# Reading a minibinder's interface with a venom allergen 5-like protein

The surface this binder covers is built around an exposed β-strand of its target, a venom allergen 5-like protein from Venturia canescens. On one side of the strand lie a helix and a loop with nonpolar side chains, and nearby loops carry polar and charged groups. The binder is a minibinder of 84 residues.

Target sequence: MEKCLFRFALIASLISLGLAQEEAFCHLPSCKDAPHTLCIYPFLKPSPACGKIISSGLTQKEVDGIVALHNKLRKKVASGQEKRGHPGPQPGAKHMPDLTWSNDLTAVAQTWALQCINKHDACKNLPQYYVGQNLNWGSAGGPYDIPLSMLVQVWYDEVKHVNPKIVKKYHLKKEYAHYTQMVWAKTTEIGCGLVRYTRNNGEDYEIFLVCNYGPGGNVDTEPMYEVK

Starting binder sequence: MAVKNGIYVLPLQNVDGEAETFFGMSADDLRKHFRKVVEREFPGQEEVLEKLEELLEAIEKSPEEAEKALEKLNKAPVKAEKEQ

All the structures and outcomes described here come from a model's predictions, and none has been measured in the laboratory.

In the starting design, the binder's second strand runs alongside the target's strand, with binder Ala19, Thr21 and Phe23 making backbone hydrogen bonds to target Trp137 and Ser139. Phe23 also lies against the target's Ile146, Met150 and Leu151, while the binder's first helix reaches target Tyr144 and the acidic pair Glu203 and Asp204.

Every mutation below is in the binder. Each design is compared with its parent, the most favored design up to that point.

## 1. Ile7Arg and Asp29Tyr

This pair is predicted to be very harmful, and the model can no longer place the binder reliably. In the parent, Ile7 makes a nonpolar contact from a loop to target Met150, and Asp29, in the first helix, hydrogen-bonds to target Tyr144. Arginine brings charge to a greasy spot, while tyrosine replaces a compact hydrogen-bond acceptor with a bulky ring. Either could be responsible, and neither is kept.

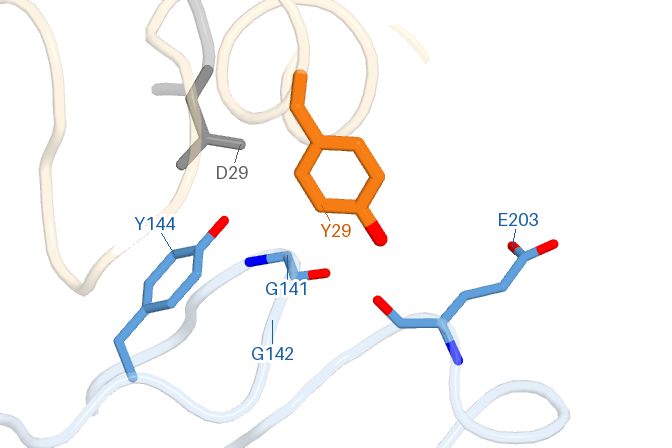
Asp29Tyr, overlaid on the parent's pose near target Tyr144 and Glu203, with the old side chain in gray, the new one in orange and target residues in blue. Only one of the repeated predictions is pictured each time, with dashes for its possible hydrogen bonds; the description keeps to bonds found in a majority of the models.

## 2. Asn5Tyr and His33Tyr

With these two tyrosines the binder is far less likely to bind, by the model, and has no dependable pose. Asn5, in a loop, only grazes target Pro147. His33 is much more involved: from the first helix it hydrogen-bonds to target Ser139 and the backbone of Ala140, and rests against Gly141 and Asp204. A longer tyrosine probably cannot reproduce that arrangement, although the pairing leaves the blame uncertain. The parent stays.

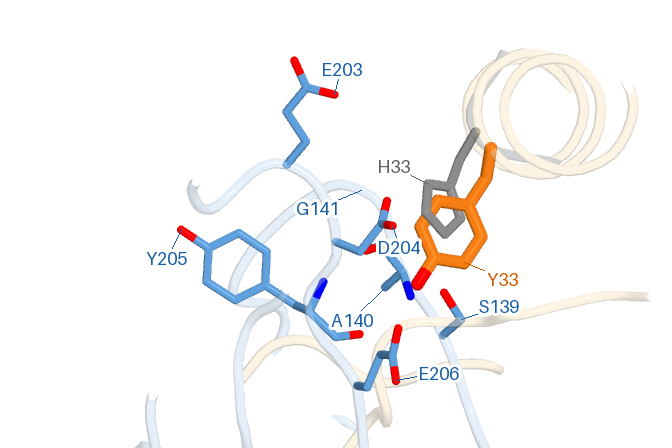
His33Tyr, overlaid on the parent's pose among target Ser139, Ala140, Gly141 and Asp204.

## 3. Arg40Lys

Arg40Lys is predicted to be severely harmful. In the parent's first helix, Arg40 lies against target Asn200 and forms salt bridges with Glu203 and Asp204. The mutant yields no trustworthy complex. Because lysine keeps the positive charge, the likely loss is arginine's reach and its flat guanidinium group, which can donate hydrogen bonds in several directions. Arg40 is retained.

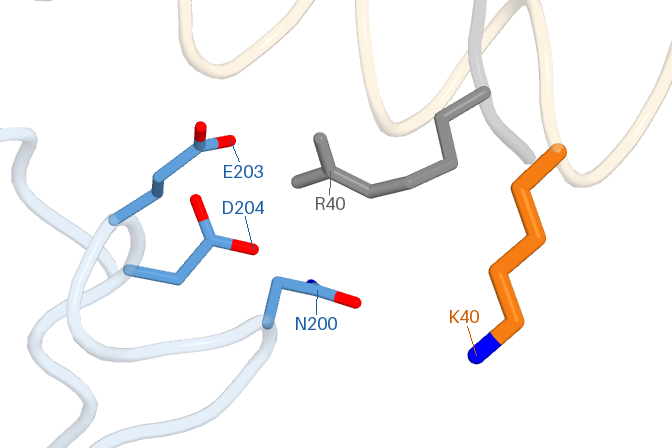
Arg40Lys, overlaid on the parent's pose beside target Asn200, Glu203 and Asp204.

## 4. Glu20Asp

By the model, Glu20Asp makes the binder much less likely to bind, leaving its position on the target unresolved. Glu20 sits in the pairing strand with its side chain against target Trp137. Aspartate is one methylene shorter, so it offers the indole ring less nonpolar surface, and it is also a poor strand former. Both effects may contribute. The mutation is dropped.

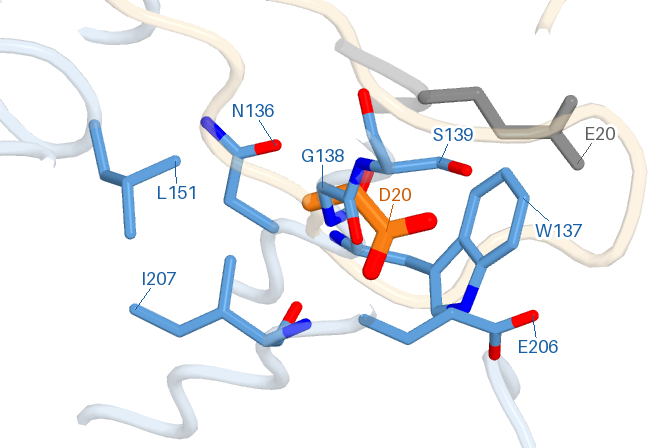
Glu20Asp, overlaid on the parent's pose near target Asn136, Trp137 and Gly138.

## 5. Asp16Ser and Phe22Met

The prediction for this design is strongly harmful, again without a reliable placement. Asp16 is a loop residue that just brushes target Lys174, whereas Phe22, in the pairing strand, lies across target Trp137 and Ser139. Exchanging a rigid ring for flexible methionine could loosen that fit, but an effect of serine on the loop cannot be excluded. The starting design remains the parent.

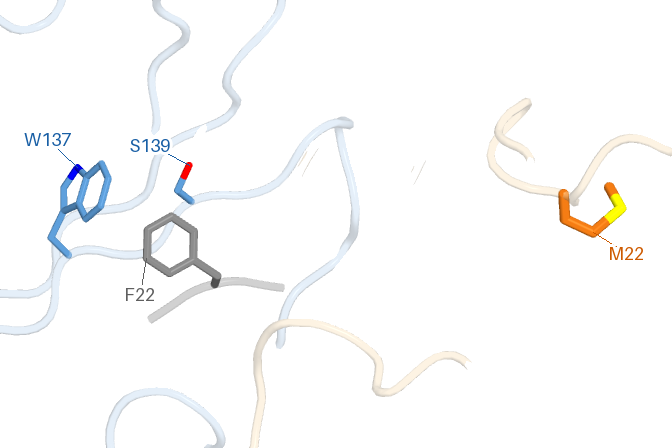
Phe22Met, overlaid on the parent's pose next to target Trp137 and Ser139.

## 6. Met25Lys and Leu52Phe

Together, these mutations are predicted to be helpful. In the loop after the pairing strand, Lys25 leans on target Tyr144 as methionine did, which the hydrocarbon part of its side chain allows. Position 52, in the second helix, has no lasting contact with the target as either residue. Elsewhere, binder Ile7 now meets target Tyr144 and binder Glu67 meets target Lys160. The binder may be settling a little differently, but the credit cannot be divided. Both mutations enter the new parent.

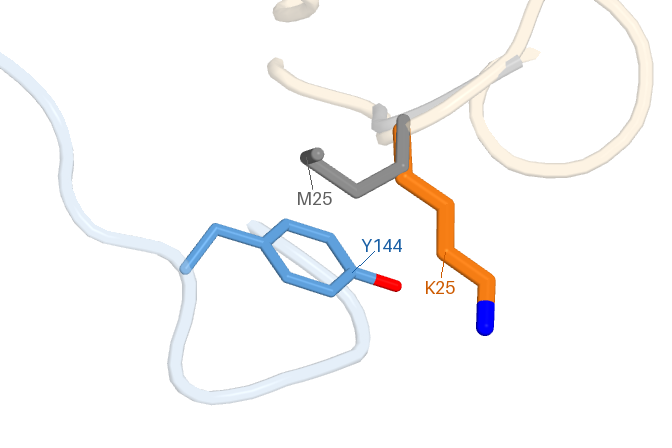
Met25Lys beside target Tyr144.

## 7. Glu20Ile and Leu55Trp

This design is more likely to bind than its parent, by the model. Ile20 keeps the contact with target Trp137. Being nonpolar and β-branched, it plausibly suits both the ring and the strand, in contrast to aspartate. Position 55, in the second helix, stays clear of the target before and after, so any effect of Trp55 is presumably indirect.

Other contacts shift too. Binder Lys36 gains a salt bridge to target Asp204, and binder Ile7 trades target Tyr144 for Ile146. Binder Val9 leaves target Met150, and binder Phe22 leaves target Trp137. Neither mutation is tested alone, and both are carried forward.

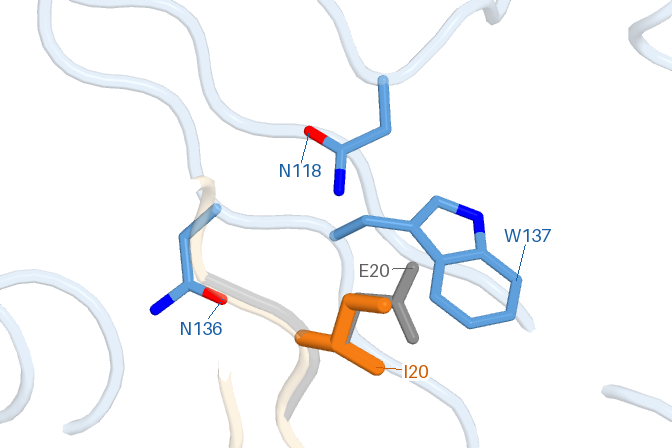
Glu20Ile with target Asn118, Asn136 and Trp137.

## 8. Lys4Glu

Reversing this charge is predicted to be harmless, though it brings no gain. Glu4 rests on target Met150 from the binder's N-terminal loop, just as Lys4 does. The contact probably uses the carbon stem of the side chain, leaving the charged tip unimportant. The parent keeps lysine.

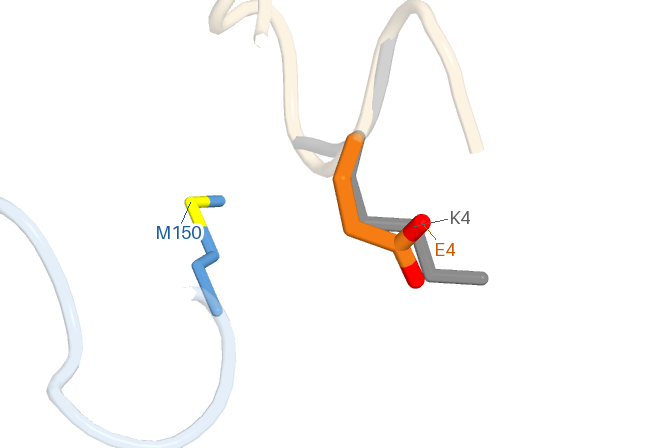
Lys4Glu next to target Met150.

## 9. Lys25Leu

Lys25Leu leaves the binder about as likely to bind as before, by the model. Leucine takes over the contact with target Tyr144, so the ring appears not to need a positive partner here. That also makes lysine's charge an unlikely explanation for the gain in design 6. The parent is unchanged.

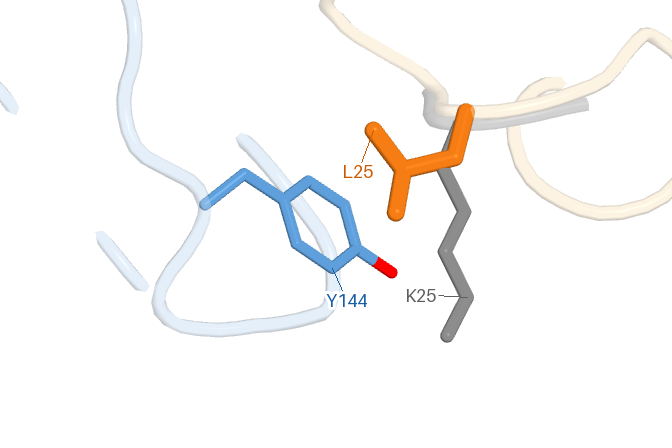
Lys25Leu against target Tyr144.

## 10. Ile7Thr and Arg40Leu

The model predicts this combination to be harmful. Ile7 touches target Ile146 and Met150, but the smaller, more polar threonine holds neither. Leu40 cannot make arginine's salt bridge to target Asp204 and only skims Asn200. Binder Asp29 also loses its hold on target Tyr144, although binder Phe22 regains target Trp137.

Each mutation removes contacts, so either may account for the decline. The setback is smaller than with Arg40Lys, but the parent differs, and its Lys36 salt bridge may provide some cushion. Both mutations are discarded.

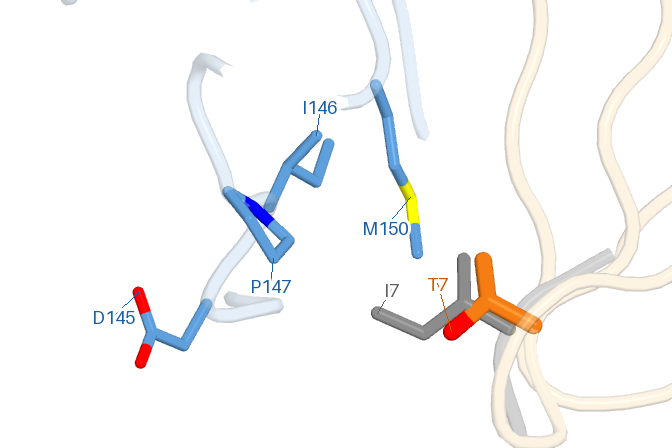
Ile7Thr near target Ile146, Pro147 and Met150.

## 11. Pro77Trp

On its own, Pro77Trp is predicted to be helpful. Position 77 lies in the third helix, and neither residue makes a persistent contact with the target, so the interface does not explain the result. Proline lacks the backbone NH used in helical hydrogen bonding, and replacing it may steady the binder's own fold. This design becomes the parent.

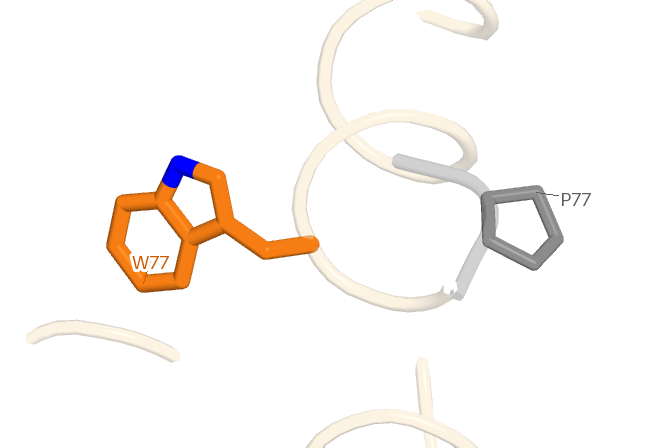
Pro77Trp, with the earlier binder overlaid on the new pose and no target residue near enough to show.

## 12. Glu18Arg and Glu67Leu

The predicted effect of this pair is neutral. Glu18, at the start of the pairing strand, touches target Asn118 in the parent. Arg18 hydrogen-bonds to that residue's backbone and extends along Lys119 and His120. Meanwhile, Leu67 in the third helix still touches target Lys160 but gives up glutamate's salt bridge. A gain and a loss may cancel, or both may be minor. Neither mutation is adopted.

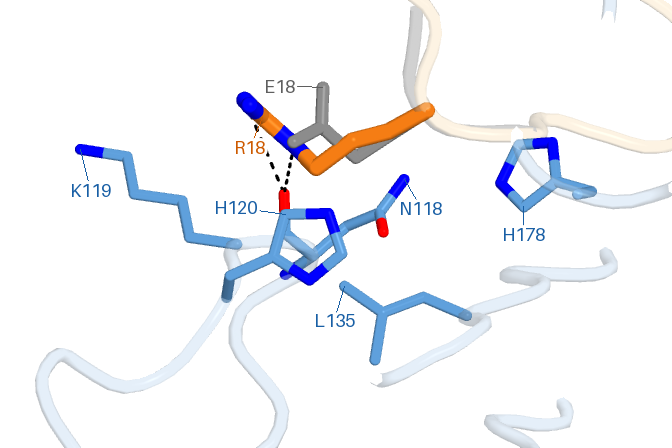
Glu18Arg alongside target Asn118, Lys119 and His120.

## 13. Thr21Arg and Phe23Trp

These mutations make the binder far less likely to bind, by the model. Both lie in the pairing strand, and both keep their backbone hydrogen bonds. Arg21 preserves the hydrogen bond to target Asn136 and also reaches Leu151 and Val154. Trp23 keeps target Ile146 but loses Met150 and Leu151, spreading instead over Gly138, Ser139, Ala140, Tyr144, Asp145 and Ile207. Binder Ile7 slips from target Ile146 to Pro147, while binder Glu18 and Phe22 pick up target His120 and Trp137, respectively.

Broader contact need not mean a better fit. Arginine may be carrying charge into a nonpolar patch, and tryptophan may be too large for phenylalanine's place. The parent stands.

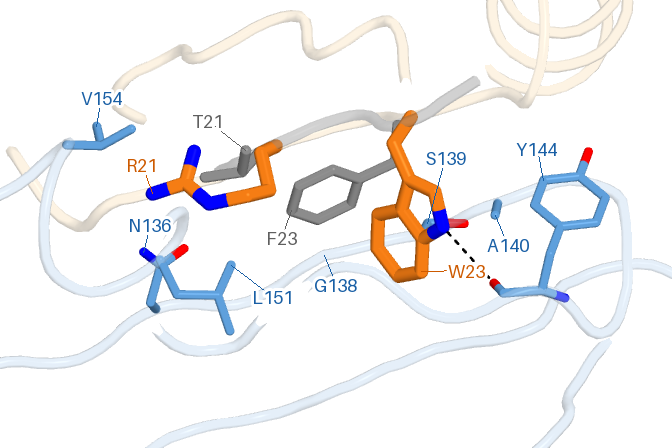
Thr21Arg and Phe23Trp among target Asn136, Ser139, Tyr144, Leu151 and Val154.

## 14. Val15Lys

Val15Lys is predicted to be harmless and no more than that. This loop position hydrogen-bonds to target Lys174 through its backbone, which lysine does as well as valine. That probably explains why such a different side chain is tolerated. Valine stays.

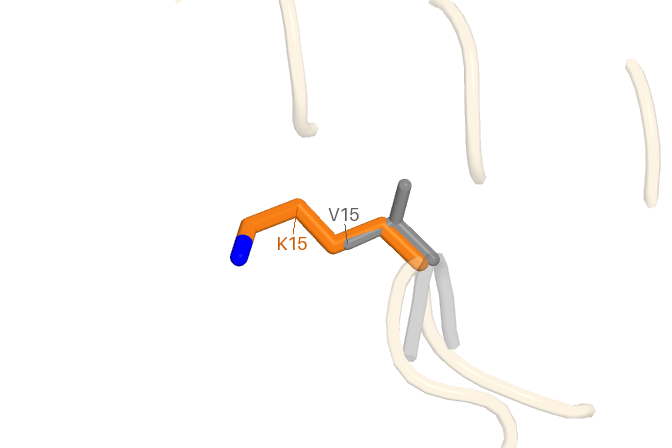
Val15Lys, with no target residue close enough to be shown.

## 15. Lys25Glu and Glu67Ala

By the model, the chance of binding hardly moves with these two mutations. Glu25 still lies against target Tyr144 despite the reversed charge. Ala67 loses all contact with target Lys160, and binder Ile7 lets go of target Ile146. As in design 12, the salt bridge from position 67 appears dispensable. The parent is kept.

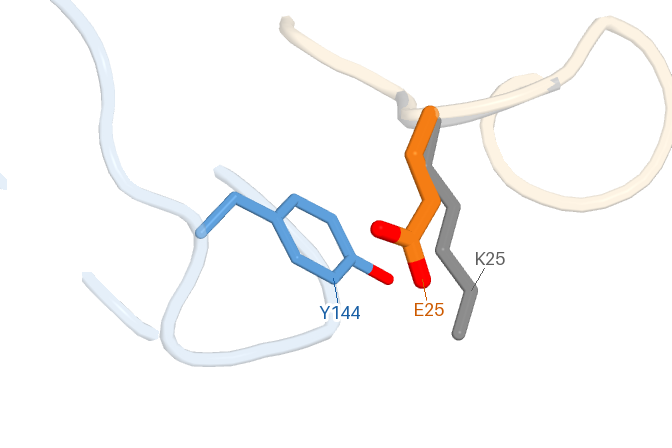
Lys25Glu beside target Tyr144.

## 16. Asp16Gln

Here the prediction is harmless, with no advantage over the parent. Glutamine, like aspartate, makes only glancing contact with target Lys174, so the negative charge seems unnecessary. This tolerance points toward Phe22Met as the problem in design 5, though serine and the different parent leave room for doubt. Asp16 remains.

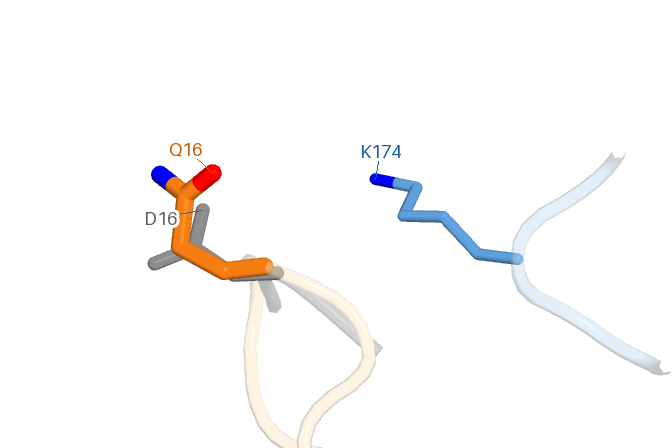
Asp16Gln near target Lys174.

## 17. Lys4Leu and Lys25Glu

Replacing both lysines leaves the design neither more nor less likely to bind, by the model. Leu4 maintains the contact with target Met150, and Glu25 the one with target Tyr144. Both loop positions seem to need only some hydrocarbon to rest on their partners. Neither change is carried forward.

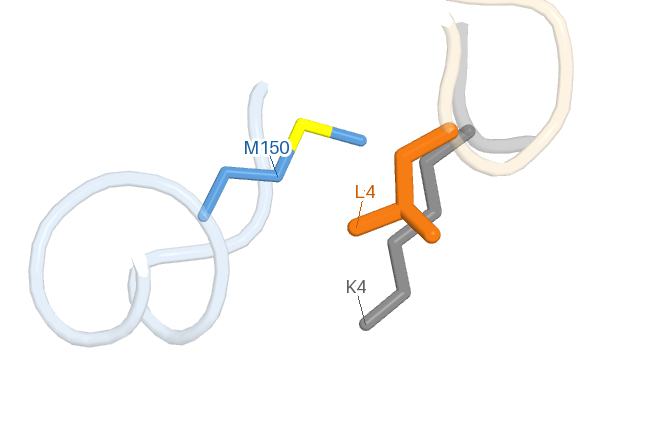
Lys4Leu against target Met150.

## The final design

The best design overall is design 11, which combines Met25Lys, Leu52Phe, Glu20Ile, Leu55Trp and Pro77Trp. By the model, it is far more likely to bind than the starting design, and its interface is predicted with confidence.

Final binder sequence: MAVKNGIYVLPLQNVDGEAITFFGKSADDLRKHFRKVVEREFPGQEEVLEKFEEWLEAIEKSPEEAEKALEKLNKAWVKAEKEQ

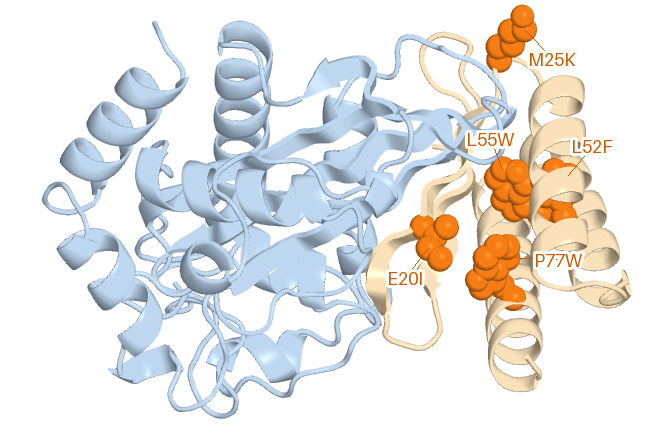
The whole final complex, with the target in pale blue, the binder in pale orange and side chains that differ from the start as orange spheres.

## What this target wants from a binder

The predictions favor a binder strand that pairs with target Trp137 and Ser139 through the backbones of positions 19, 21 and 23. Along it, they favor isoleucine at 20 against target Trp137, compact threonine at 21 and phenylalanines at 22 and 23. Phe23 and Ile7 supply nonpolar cover for target Ile146 and Met150.

From the first helix, the favored designs offer Asp29 to target Tyr144, His33 to target Ser139 and Ala140, and Lys36 and Arg40 to target Asp204. Away from the interface, they carry tryptophan in place of proline at 77 and aromatic residues at 52 and 55. Most of these preferences come from paired mutations, so they are less certain individually. Binder positions 4, 15, 16, 18, 25 and 67 tolerate considerable change, Asp16Ser being the one unresolved case.

The clearest things to avoid, according to the predictions, are aspartate at 20 and lysine at 40, both seemingly conservative swaps. With less certainty, the predictions also disfavor polar or charged residues at 7, bulkier ones at 21, 23, 29 and 33, methionine at 22 and leucine at 40.